# Shaping a minibinder against a SelT/selW/selH selenoprotein

The target is a SelT/selW/selH selenoprotein from Alphaproteobacteria, or possibly one domain of it.

Target sequence: MSEVTIVYCRPCGYEKRAKEAAAALREQLALESDLVPGRGGIFEVRIGDRIVASRSKGHFPSPDEIVAAVAAARH

The starting design is a helical minibinder of 81 residues: SAEEEFEKLIAKVKKEIEGLDIEDAKALIVEAIIDEFPDSKEKIIDEQIDKMADKMEAAGAKTLEEYMKYFRELYIDIANQ

Predicted structure:
Amino acid sequence: MSEVTIVYCRPCGYEKRAKEAAAALREQLALESDLVPGRGGIFEVRIGDRIVASRSKGHFPSPDEIVAAVAAARH
Amino acid sequence: SAEEEFEKLIAKVKKEIEGLDIEDAKALIVEAIIDEFPDSKEKIIDEQIDKMADKMEAAGAKTLEEYMKYFRELYIDIANQ
Repeated sequence: MSEVTIVYCRPCGYEKRAKEAAAALREQLALESDLVPGRGGIFEVRIGDRIVASRSKGHFPSPDEIVAAVAAARH
Repeated sequence: SAEEEFEKLIAKVKKEIEGLDIEDAKALIVEAIIDEFPDSKEKIIDEQIDKMADKMEAAGAKTLEEYMKYFRELYIDIANQ
């Protein structure tokens, strides 16, 4: 069971960004991620039930922002 | 009209789309659509994205040109609600 879940809107073109985030988490933090298609315009990075990074209007988190958010949430 | 406003939106992002693979182009267009509407329409936007997903799947859409038809419908349906 992966520590991180990335829930993303597949028809929105977010799958590539989800895969890039997962790769960055593996490379920088040695964490594996589950990639899960979700509803609406979602892009969320979760540890358990806790959302630690997400897309919002006007801001799509970069892989580096996601790594920082996950690292911070684990302390 | 909503149709005219969609065409203006696409014209604004056309240059940026030309350098992108299909996934990045889709994300750019979807983000541009979402940014056109107030936060109060968030639920409507999510519902229309889900309807778009069902239509794309049923049609077997695979190319950016095919996706563009559905992005147009998405925009119009949000604007009319």

Every structure and outcome here is a computer prediction, untested by experiment.

The binder meets the target mainly through its second and third helices. On helix 2, E23, K26, A27 and V30 lie along the target's stretch from C12 to K16, while E31 reaches the target's Y14 and R55. On helix 3, D46, I49, D50 and A53 cover the target's P11, C12 and the loop from R39 to G41. At the edges, the binder's D21 and D24 pair with the target's K16, and its D39 with the target's K57.

Each step makes one mutation in the binder and compares the result with the parent, the best design so far.

## D46→L

Is D46→L predicted to make the binder stickier to the target?

No, far less sticky. On helix 3, D46 rests on the target's G40 and hydrogen-bonds to the backbone of G41. Leucine cannot make that bond and only grazes G40. The binder's E23 and I49 also stop packing against the target's K16 and C12, respectively. Glycines leave their polar backbone exposed, which probably makes this loop a poor partner for a greasy side chain.

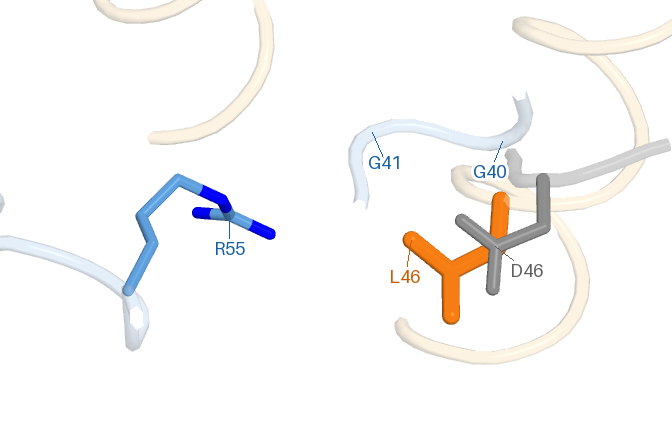
D46→L near the target's G40, G41 and R55, with the old side chain in gray, the new one in orange and target residues in blue. These views use one predicted model apiece and draw its polar contacts as dashes; the discussion ignores those that don't recur across predictions.

## F37→Y

Is the predicted binding of F37→Y better, worse or tied?

Worse. F37 sits in the loop after helix 2 and hydrogen-bonds to the target's K57 through its own backbone. Tyrosine keeps that bond, and its added hydroxyl finds no partner on the target. The contacts do not explain the loss.

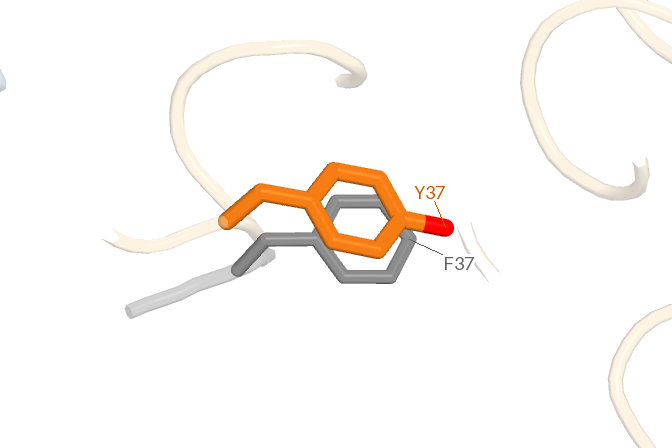
F37→Y, with no target residue close enough to be drawn.

## K26→E

Is K26→E expected to outperform the parent at binding?

No, it underperforms badly. K26, on helix 2, lies against the target's G13. Glutamate touches both C12 and G13, but the binder's D46 loses its bond to the target's G41 backbone. The charge reversal may be the trouble, since it puts an acid near backbone carbonyl oxygens, on a binder face already rich in acids.

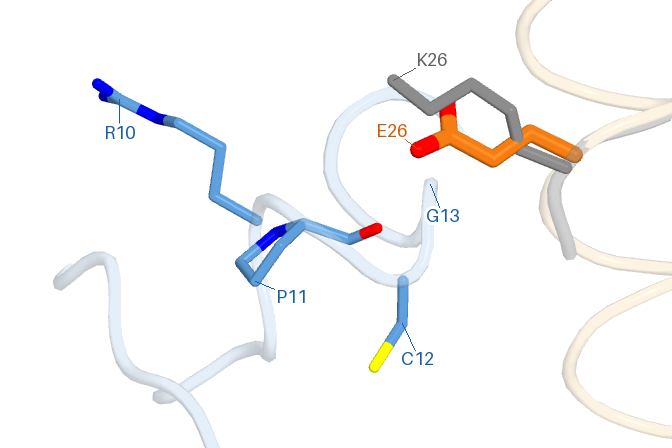
K26→E beside the target's R10, P11, C12 and G13.

## I49→Y

After I49→Y, does predicted binding go down?

Yes, it drops sharply. I49, on helix 3, nestles against the target's C12 and G40. With tyrosine there, the binder has no reliably modelled position on the target, so no new contacts can be described. A long ring with a polar tip probably cannot fit the space that the compact isoleucine fills.

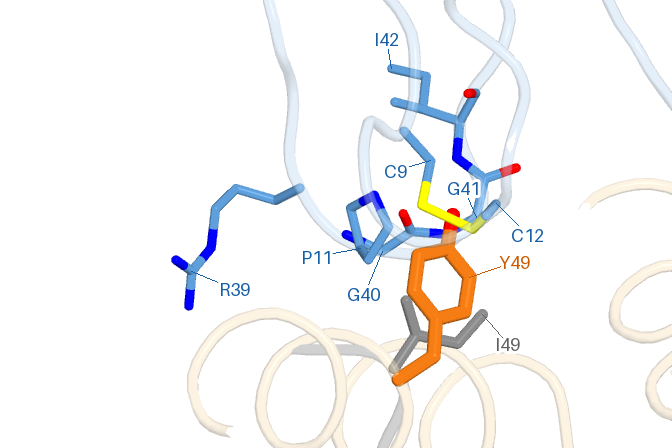
I49→Y laid onto the parent's pose, among the target's C9, P11, C12, R39, G40, G41 and I42.

## E31→T

Would E31→T be expected to hurt the binder's grip?

No, it would improve it. E31, on helix 2, packs against the target's Y14, hydrogen-bonds to it and forms a salt bridge with R55. Threonine keeps only the hydrogen bond. However, the binder's D35 now takes over the salt bridge and settles against the target's K57, so the shorter side chain may let this end of the helix seat better.

The gain comes even though the binder's D46 loses its bond to the target's G41, so that particular bond seems dispensable. E31→T is carried forward into the new parent.

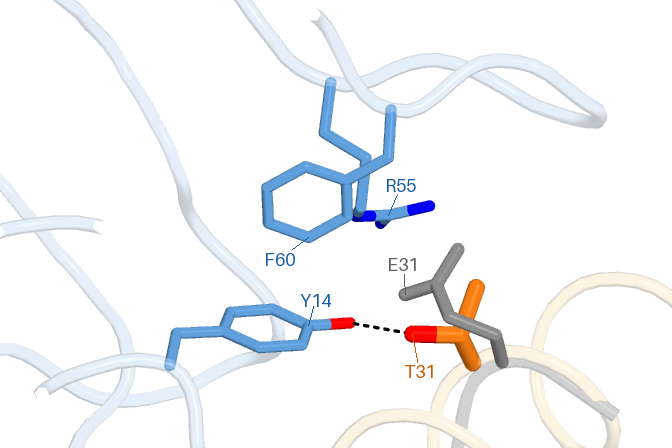
E31→T with the target's Y14, R55 and F60.

## D50→Y

Does D50→Y make the binder stickier in the prediction?

Yes, stickier. In the parent, D50 on helix 3 lies against the target's R39 and hydrogen-bonds to the G40 backbone. Tyrosine spans P11 and R39 and bonds to the backbone of G38 instead. Aromatic rings pack well on proline and arginine, which likely explains part of the gain.

Elsewhere, the binder's E23 and K26 gain bonds to the target backbone at K16 and P11, respectively, and the binder's backbone bond to the target's K57 passes from F37 to D35. The parent now carries E31→T/D50→Y.

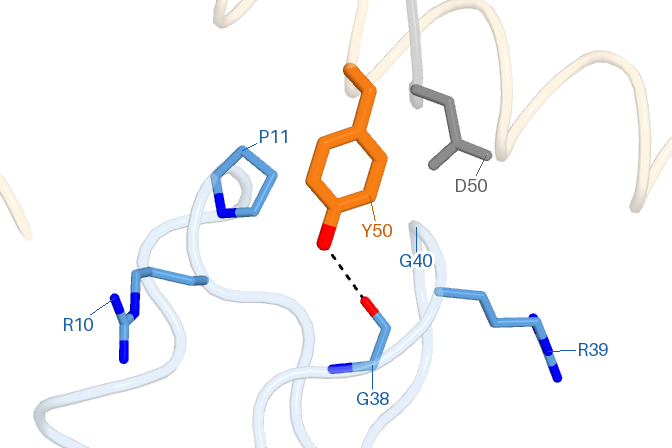
D50→Y with the target's R10, P11, G38, R39 and G40.

## A53→G

How does A53→G rate in predicted binding: better, worse or a tie?

A tie. A53, on helix 3, sets its methyl group against the target's P11, which glycine hardly reaches. The binder's E23 and K26 also lose their bonds to the target backbone. These contacts seem to matter little, perhaps because the binder's I49 and Y50 also cover P11. The parent keeps its alanine.

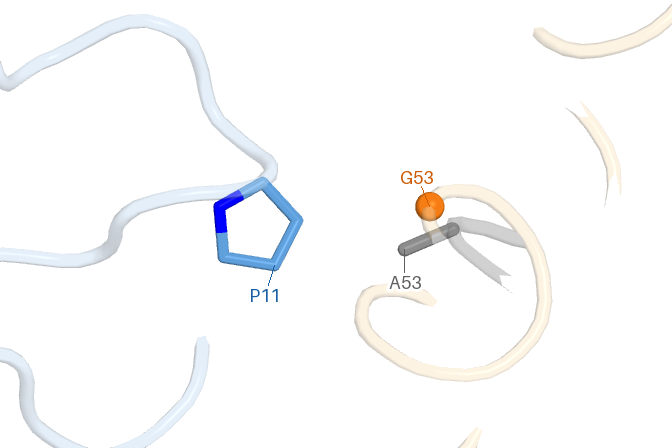
A53→G next to the target's P11.

## K26→R

Does K26→R beat the parent in modelled binding?

No, they perform alike. The binder's K26 now bonds to the backbone of the target's P11 and lies across C12 and G13. Arginine, also long and positive, does the same and adds packing on P11, while the binder's A53 loses its own contact with that proline. The exchange appears even, and lysine stays.

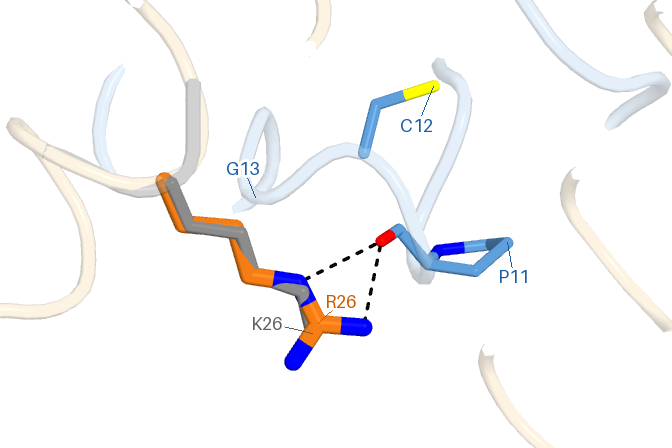
K26→R alongside the target's P11, C12 and G13.

## K26→V

Does predicted binding fall with K26→V?

No, it stays level. Valine gives up lysine's hydrogen bond to the target's P11 and only brushes P11, C12 and G13. Neither the positive charge nor the bond seems necessary. The setback with glutamate, though seen in an earlier parent, therefore more likely reflects adding an acid than removing a base.

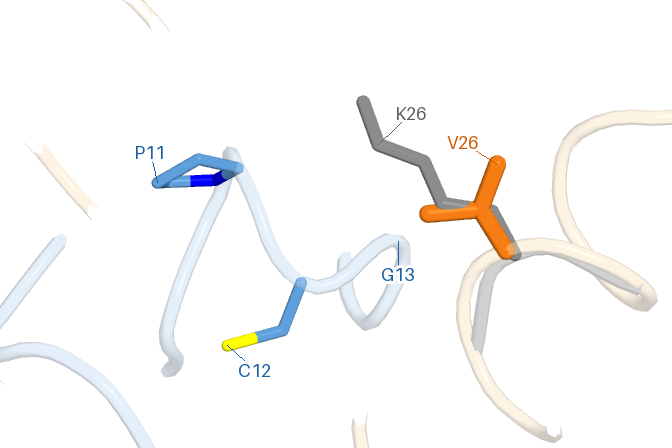
K26→V facing the target's P11, C12 and G13.

## E42→Q

Is E42→Q predicted to loosen the binder's hold?

No, binding should hold steady. In this parent, E42 on helix 3 leans on the target's R39 and forms a salt bridge with it. Neutral glutamine trades these contacts for a hydrogen bond to the G40 backbone. The new bond may offset the loss, or the salt bridge may contribute little. Glutamate is retained.

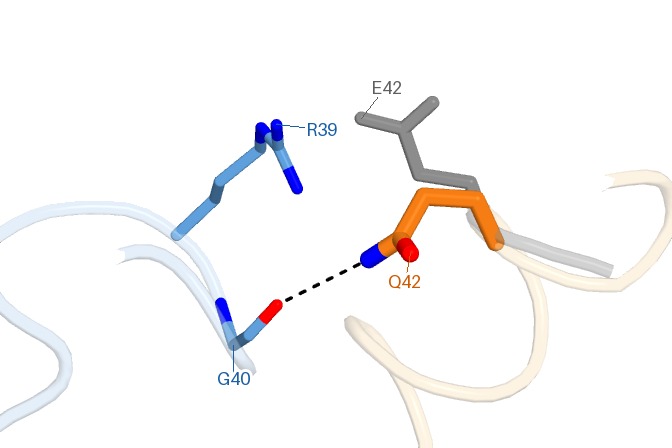
E42→Q near the target's R39 and G40.

## F37→M

Is the binder expected to be stickier with F37→M?

No, about equally sticky. The binder's loop residue F37 now only skims the target's K57. Methionine restores the backbone bond to K57, and the binder's D39 regains its salt bridge there. In exchange, the binder's D35 loses its backbone bond to K57, K26 its bond to the target's P11, and E42 its packing on the target's R39. Contacts are reshuffled with no clear benefit, and the parent stands.

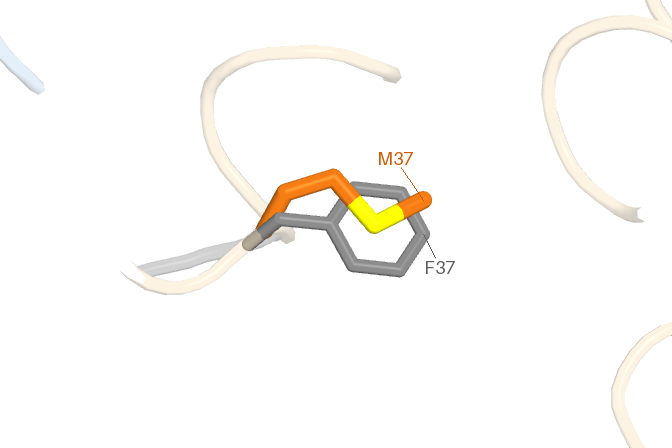
F37→M, which has no target residue near enough to be shown.

## A27→W

Is A27→W predicted to be better, worse or a tie?

A tie. A27, on helix 2, makes a backbone-to-backbone hydrogen bond with the target's C12 and packs against G13 and Y14. Tryptophan preserves that bond and the Y14 contact, leaving G13 for R17 and F60. The binder's D24 gains a salt bridge with the target's R17, while K26 loses its bond to the target's P11. There appears to be room for a large ring, but filling it brings no net gain, so alanine remains.

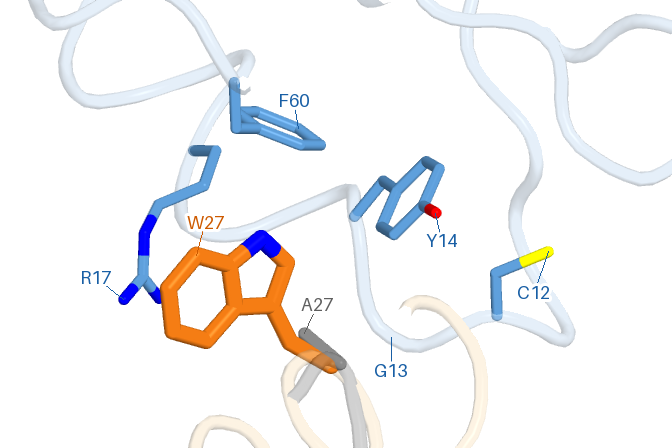
A27→W among the target's C12, G13, Y14, R17 and F60.

## D46→F

Should D46→F outdo the parent, going by predicted binding?

No, it falls far short. In this parent, the binder's D46 packs on the target's R39 and bonds to the G40 backbone. Phenylalanine lies against C12, G40 and G41 but cannot form that bond, although the binder's Y50 picks one up with G40.

Farther off, the binder's E23 loses its contact with the target's G13 and its bonds to the backbone of E15 and K16, and the binder's D24 comes near the target's like-charged E20. As with leucine, a bulkier nonpolar group here seems to unsettle the wider interface.

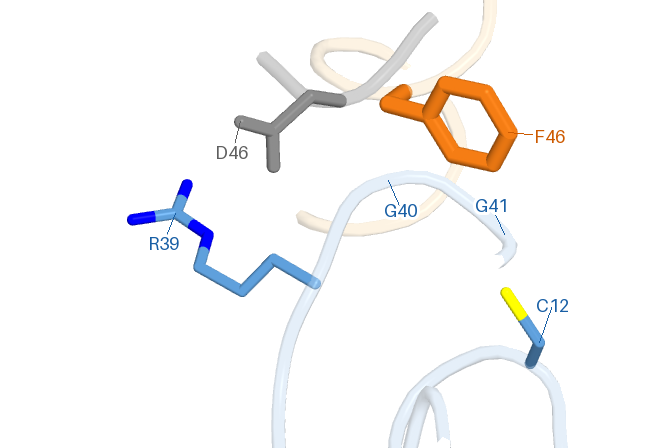
D46→F with the target's C12, R39, G40 and G41.

## K26→L

With K26→L, does modelled binding decline?

No, it stays about the same. Leucine keeps lysine's packing on the target's C12 and G13 without the bond to P11, and the binder's backbone bond to the target's K57 shifts from D35 to F37. Like valine, it suggests that a neutral side chain is enough at this position. The parent is unchanged.

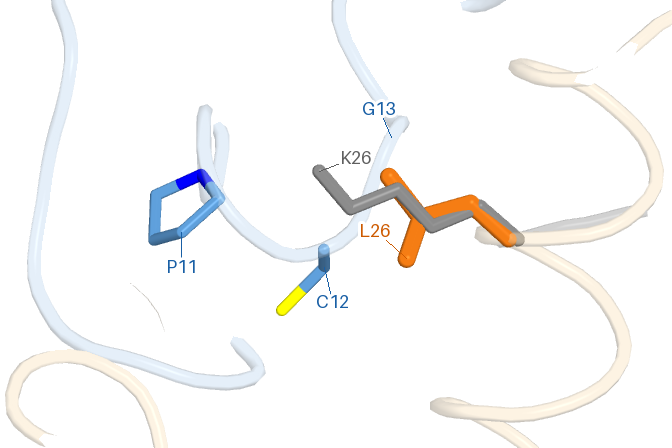
K26→L beside the target's P11, C12 and G13.

## D46→N

Would D46→N weaken the predicted grip?

No, it should hold. Asparagine keeps aspartate's bond to the target's G40 backbone and its packing on R39, and also rests on G40. The binder's D35 loses its backbone bond to the target's K57, and E42 its packing on the target's R39, at no evident cost. Set against leucine and phenylalanine, this suggests that position 46 needs small size and polarity more than charge. Aspartate stays.

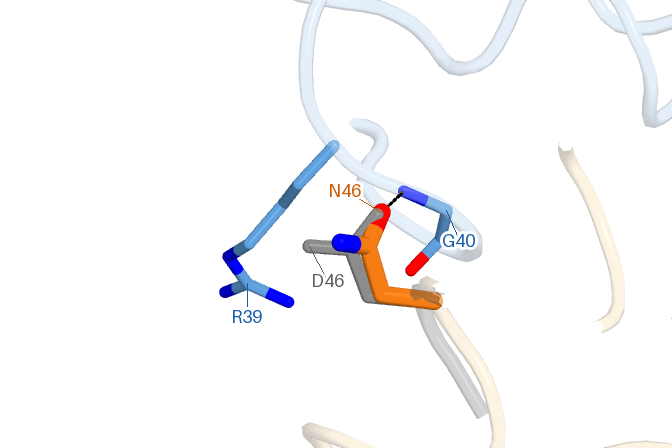
D46→N by the target's R39 and G40.

## D24→E

Does D24→E give a stickier binder, as modelled?

No, it sticks about as well. D24, early in helix 2, packs on the target's K16 and forms a salt bridge with it. The longer glutamate still touches K16 but pairs with R17, and it approaches the target's negative E20. The binder's E23 loses its packing on the target's K16 and its bonds to the backbone of E15 and K16. Either acid seems able to find a positive partner here, and the mutation is not kept.

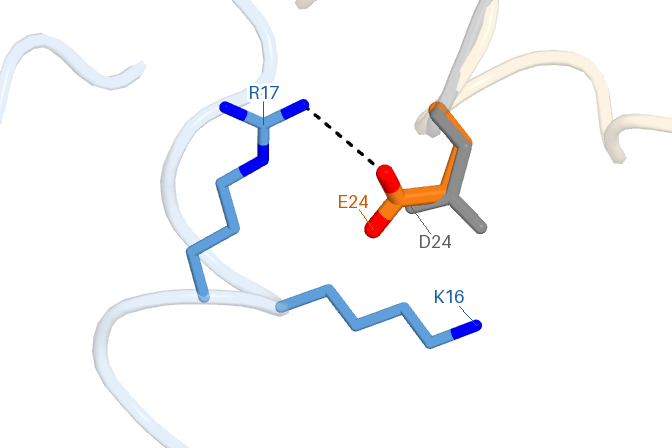
D24→E with the target's K16 and R17.

## The resulting design and what the target wants

The best design overall carries E31→T/D50→Y. It is predicted to bind far better than the start, with a confidently modelled interface.

Its sequence: SAEEEFEKLIAKVKKEIEGLDIEDAKALIVTAIIDEFPDSKEKIIDEQIYKMADKMEAAGAKTLEEYMKYFRELYIDIANQ

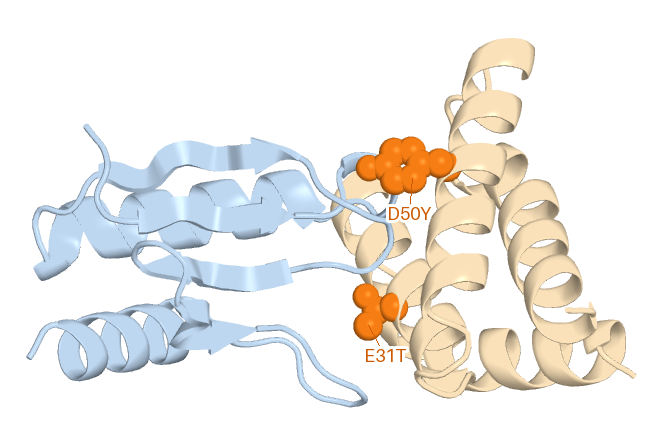
The whole final complex, with the target in pale blue, the binder in pale orange and the side chains changed from the start as orange spheres.

The predictions favor a binder that fits closely around the target's P11 to Y14 and its neighboring glycine-rich loop. On helix 3, they favor compact, hydrophobic isoleucine at 49, a small polar residue such as aspartate or asparagine at 46, and tyrosine at 50 to cover the target's P11 and R39. On helix 2, they favor threonine at 31, which bonds to the target's Y14 while the binder's D35 pairs with the target's R55. The backbone at binder position 27 and the side chain of V30 both meet the target's C12, though V30 is never varied.

Other binder positions look more forgiving. Position 26 accepts lysine, arginine, valine or leucine, and the substitutions tried at 24, 27, 42 and 53 leave predicted binding level. The predictions argue most strongly against bulky nonpolar residues at 46, tyrosine at 49 and glutamate at 26. They also disfavor tyrosine at 37, for reasons the contacts do not reveal.